# Shaping a nanobody against a ribonucleotide reductase activator

The target is the anaerobic ribonucleoside-triphosphate reductase-activating protein from Eubacteriales, or possibly one domain of it. The site of interest consists mostly of loops, which mix hydrophobic and charged side chains.

Target sequence: MITTMRIAGTIKHSLVNGPGIRFVVFFQGCIHHCKGCQNMDTWDPDGGESIEPDELIEMIRNTKHLDGVTLSGGDPFMQAQSAAYVAKACHDMGLSVWCYTGYTYEEIMEGKAPEGAVELLGETDVLVDGRFEIDLKSEECLYRGSTNQRLIDTKESIAKEYVCDWRQTD

Starting nanobody: EVQLVESGGGLVQPGGSLTLSCAASGFTFSKNDMAWYRQAPGKKRELVAAILRTGKLYYMDSVKGRFTISRDNAKNSVYLQMNSLRAEDTAVYYCARVNTGSGEGYSWGQGTLVTVSS

All structures and outcomes here come from computation rather than experiment. Residues are numbered sequentially along each chain, not by an antibody scheme. Each candidate is made from, and compared with, the best design so far, called the baseline. The starting nanobody cannot be placed reliably on the target.

## CDR3 and its neighboring loop

With Asn99→Ser in CDR3, predicted binding is essentially unchanged. Neither version settles into a dependable pose, so there are no contacts to interpret, and Asn99 stays.

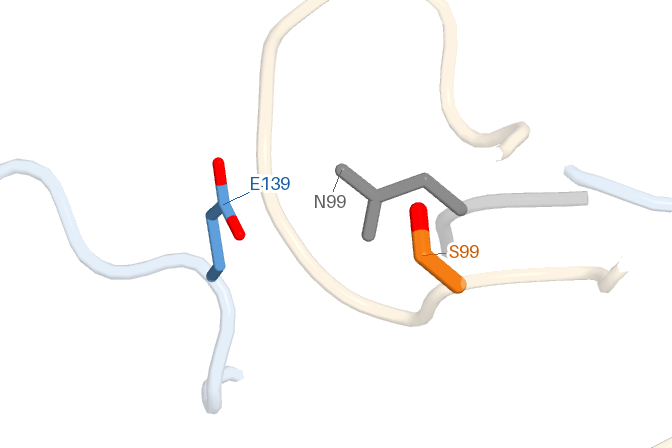
Asn99→Ser near target Glu139, with the old side chain gray, the new one orange and target residues blue. The close-ups each come from a single predicted structure, whose polar contacts are dashed; the text follows the consensus of the predictions, so the two can differ.

Val98→Ala is predicted to bind far better. The nanobody now has a defined pose, with Ala98 resting against target Leu15. Alanine's single methyl group may fit where branched valine crowds the interface. This candidate becomes the baseline.

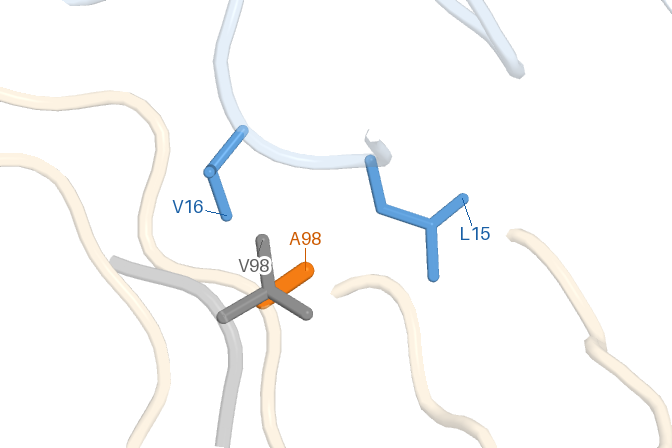
Val98→Ala with target Leu15 and Val16.

Leu52→Ile/Arg53→Tyr/Ala98→Ile/Ser102→Val is predicted to be very damaging. No reliable pose remains. In the baseline, Arg53 hydrogen-bonds to target Tyr143, and Ser102 bonds to the backbone of target Ser138, Cys141, Arg144 and Gly145. Restoring a branched residue at position 98 is a plausible cause, but the four mutations cannot be separated.

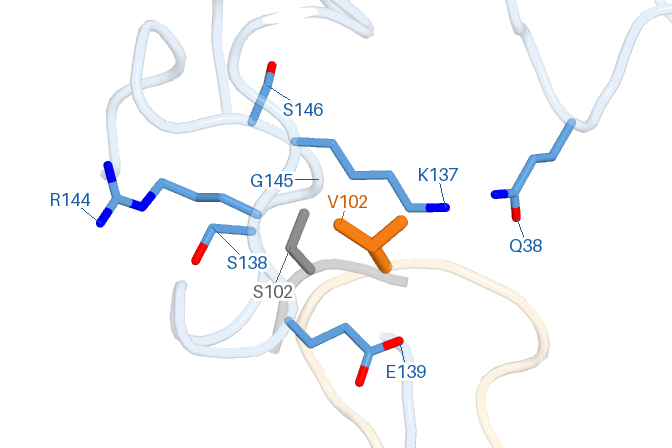
Ser102→Val with target residues including Lys137, Ser138, Arg144 and Gly145.

Predicted affinity falls sharply with Lys56→Ser/Ser102→Arg/Glu104→Tyr/Gly105→Asp. Again the placement becomes uncertain. The candidate removes the lysine that pairs with target Asp67 and enlarges three CDR3 residues, and any of these changes could contribute.

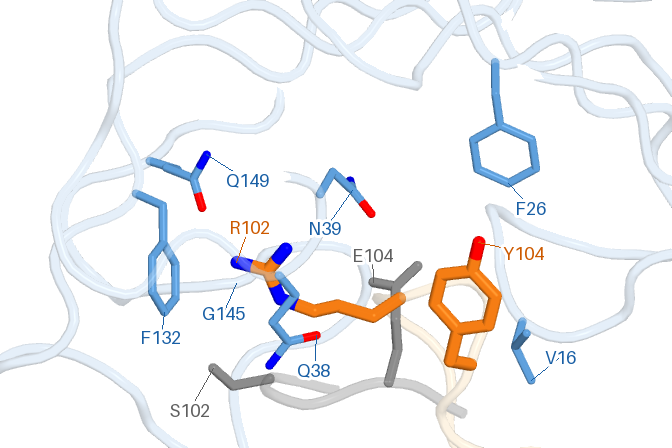
Ser102→Arg and Glu104→Tyr, laid onto the earlier design's pose, with target residues including Val16, Gln38 and Gly145.

## The CDR2 surface

Lys56→Leu is computed to be unfavorable. Lysine forms a salt bridge with target Asp67, whereas leucine finds no lasting partner. Framework Leu47 gains a contact with target His13, apparently too little to replace the charge pair.

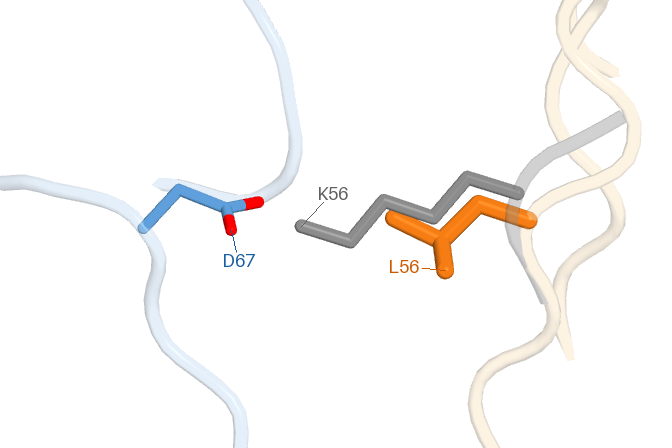
Lys56→Leu beside target Asp67.

Tyr58→Leu reduces predicted binding. Tyrosine lies against target Ile21 and Asp67 and hydrogen-bonds to the aspartate. Leucine keeps only the Ile21 contact, suggesting that hydrophobic packing does just part of this position's job.

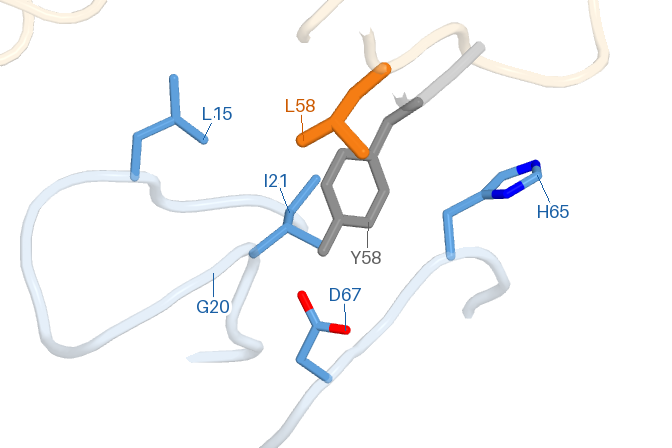
Tyr58→Leu with target residues including Ile21, His65 and Asp67.

Thr54→Ile is predicted to be tolerated, without a clear gain. Threonine has no persistent contact, and isoleucine only grazes target Asp170, as suits a position at the rim. The baseline keeps Thr54.

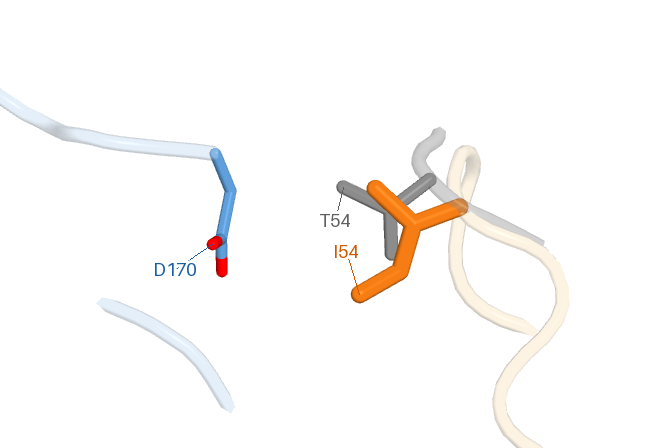
Thr54→Ile near target Asp170.

## The middle of CDR3 and the CDR2 flank

Ser102→Asp leaves predicted binding about the same. Serine's hydrogen bonds to the target loop disappear, along with its packing against Lys137, Ser138 and Gly145 in that loop, and aspartate makes no stable replacements. The contacts do not explain why this costs so little. Ser102 is retained.

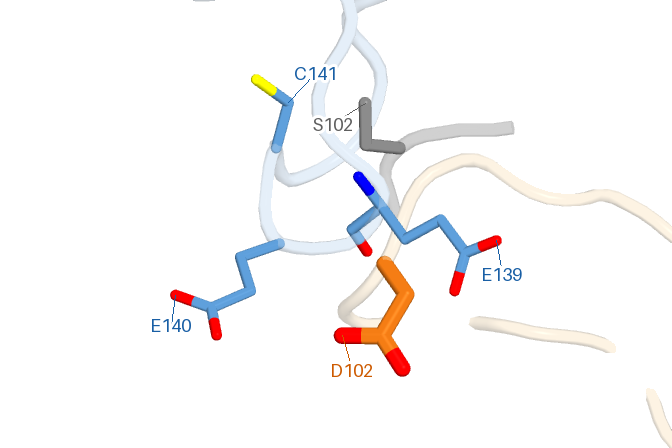
Ser102→Asp, with the old binder laid onto the new pose, near target Glu139, Glu140 and Cys141.

Glu104→Tyr is predicted to bind far worse. Glutamate has no consistent partner in this baseline, while tyrosine reaches target Gln38, so lost contacts cannot account for the result. The ring may disturb how CDR3 sits. This mutation could also have contributed to the earlier outcome when it accompanied three others.

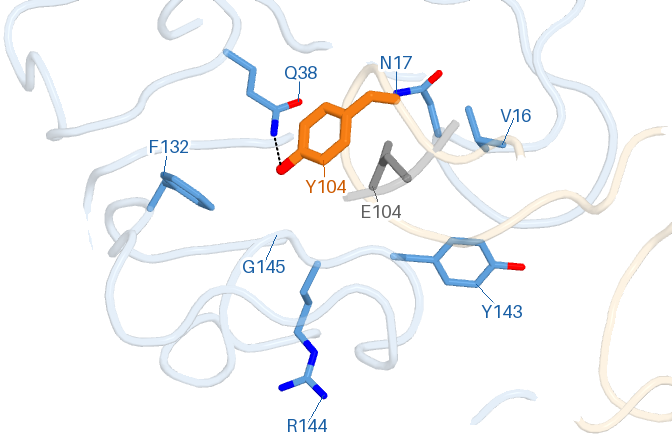
Glu104→Tyr with target residues including Val16, Gln38 and Tyr143.

Predicted affinity rises with Thr100→Pro. Proline preserves both the packing and the backbone hydrogen bond with target Tyr143, and adds contacts with target Val16 and Leu142. Its nonpolar ring probably suits this hydrophobic patch better than threonine's hydroxyl does. Binder Leu47 also meets target His13. Pro100 joins Ala98 in the baseline.

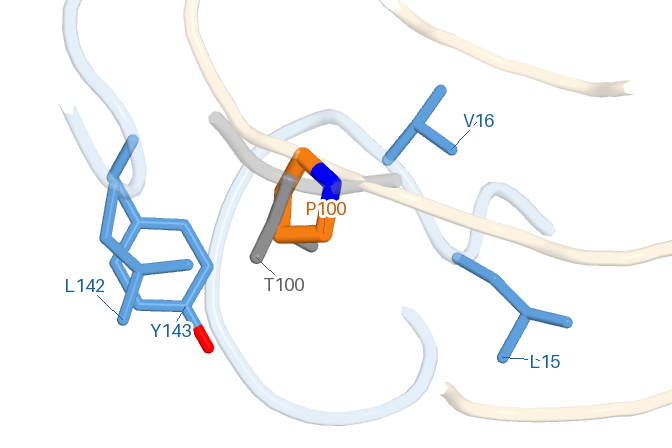
Thr100→Pro with target Leu15, Val16, Leu142 and Tyr143.

Back in CDR2, Tyr58→Gln is computed to be strongly unfavorable. Glutamine still touches target Ile21 but loses both the packing and the hydrogen bond with target Asp67. Being polar is evidently not enough, probably because the donor must also be held in the right place.

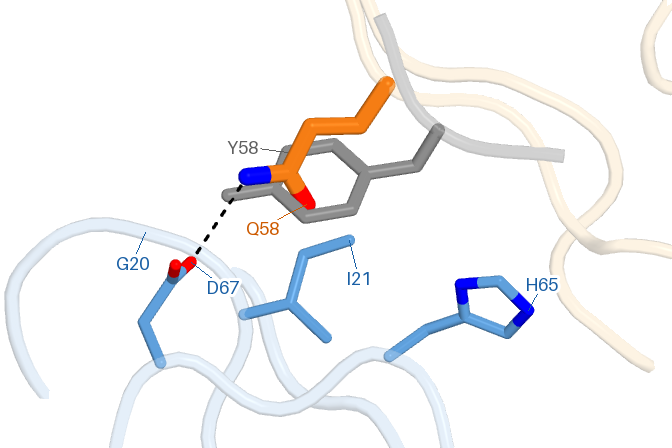
Tyr58→Gln with target Gly20, Ile21, His65 and Asp67.

## Across the binding loops

Asn32→Tyr/Pro100→Leu/Gly101→Ser/Ser102→Ala greatly improves predicted binding. Leu100 keeps the contact with target Leu142 and the backbone bond to target Tyr143, though it gives up proline's other packing. Where Gly101 only brushed the target, Ser101 hydrogen-bonds to the backbone of target Ser138 and lies against Glu139 beside it. Ala102 loses serine's bonds to target Ser138 and Gly145, but keeps the backbone bond with target Arg144 and packs against that residue.

Binder Glu104 now forms a salt bridge with target Lys137, while also pressing against the like-charged target Glu139. Position 32, in CDR1, has no regular contact before or after. A better seating of CDR3 is a reasonable inference, but no single mutation can take the credit. All four enter the baseline.

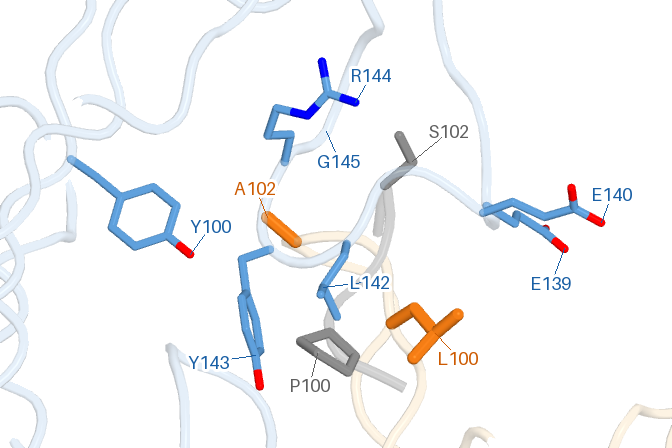
Ser102→Ala and Pro100→Leu, with the old binder laid onto the new pose, near target residues including Glu139, Leu142, Tyr143 and Arg144.

Tyr58→Phe/Leu100→Thr/Ser101→Gly/Glu104→Tyr is predicted to bind worse. Phe58 touches target His13, Ile21 and His65 but lacks the hydroxyl that bonded to target Asp67. Gly101 loses the bond to target Ser138, and Tyr104 trades the salt bridge for packing. Thr100 retains leucine's contacts, while framework Met60 leaves target His13 and His65. The lost polar interactions may outweigh the new packing, although their individual shares are unknown.

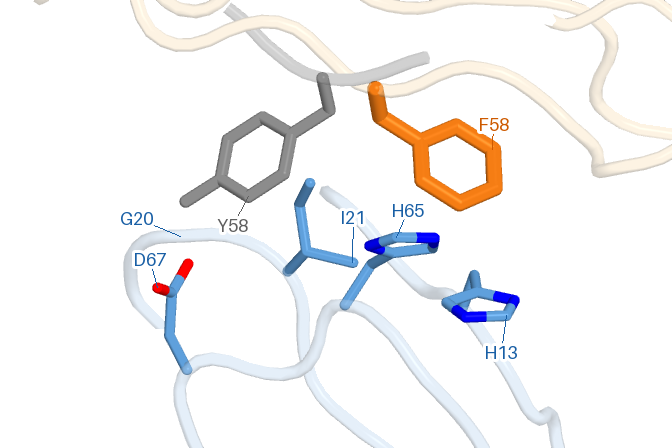
Tyr58→Phe with target residues including His13, Ile21, His65 and Asp67.

## CDR2 opposite target Gly20 and Ile21

With Leu52→Tyr, predicted affinity falls steeply. Leucine only skims target Leu15 and Gly20. Tyrosine presses against that glycine, and the salt bridge between binder Lys56 and target Asp67 is lost. The larger ring may push CDR2 out of position, a reminder that a light contact need not mean spare room.

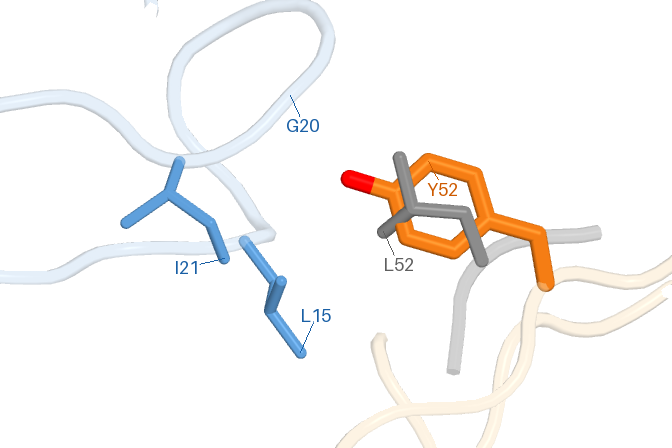
Leu52→Tyr with target Leu15, Gly20 and Ile21.

Tyr58→Arg leaves predicted binding roughly unchanged. Arginine keeps the contact with target Ile21 and forms a salt bridge with target Asp67, while binder Lys56 loses its own. Framework Asp61 loses its salt bridge with target Lys64 and gains a backbone hydrogen bond to target His65. Unlike leucine, glutamine and phenylalanine here, arginine still engages the aspartate, which may explain why it is tolerated. The baseline keeps Tyr58.

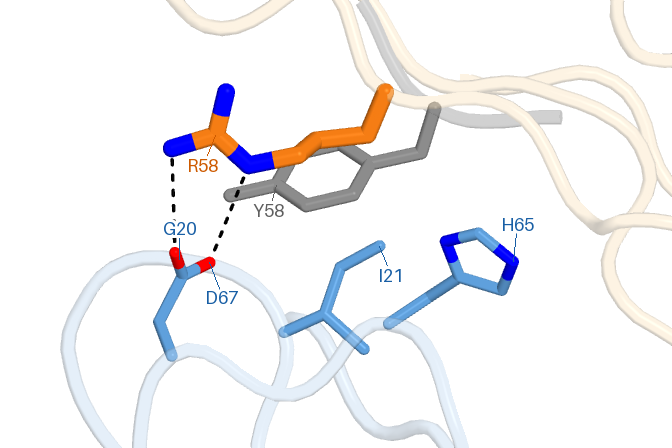
Tyr58→Arg with target Gly20, Ile21, His65 and Asp67.

## The whole interface

The best design overall carries Asn32→Tyr/Val98→Ala/Thr100→Leu/Gly101→Ser/Ser102→Ala. It has a confidently modelled interface and is predicted to bind far better than the starting nanobody.

Final sequence: EVQLVESGGGLVQPGGSLTLSCAASGFTFSKYDMAWYRQAPGKKRELVAAILRTGKLYYMDSVKGRFTISRDNAKNSVYLQMNSLRAEDTAVYYCARANLSAGEGYSWGQGTLVTVSS

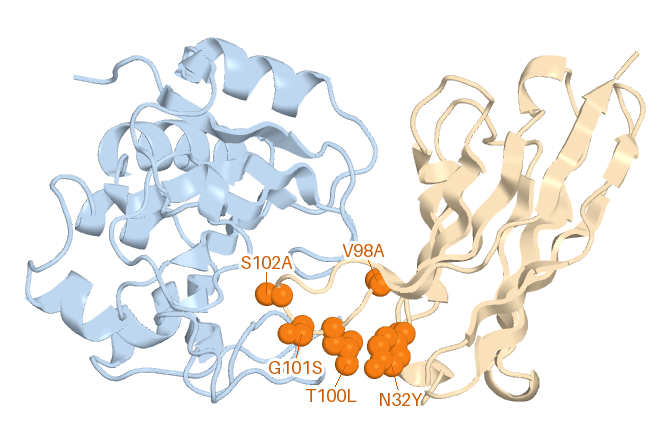
The final complex, with the target pale blue, the binder pale orange and side chains that differ from the start as orange spheres.

The predictions favor a binder that covers target Leu15 while holding the loops on either side. Binder Ala50, Ala98 and Tyr106 surround that leucine, and the small side chain at position 98 gives the clearest gain from a single mutation.

On one side, target Asp67 appears to need positive charge and a well-placed hydrogen-bond donor. Lys56 and Tyr58 supply these, with arginine tolerated at 58. Framework Leu47, Met60 and Asp61 extend this surface over target His13, Lys64 and His65.

On the other side, CDR3 positions 100 and 102 pair with the backbone of target Tyr143 and Arg144, while binder Arg53 bonds to target Tyr143 and Gln168. The favored combination has a nonpolar residue at 100, serine at 101, alanine at 102 and glutamate at 104 facing target Lys137.

The predictions argue against valine at 98, tyrosine at 52 or 104, and replacements at 56 or 58 that give up their interaction with target Asp67.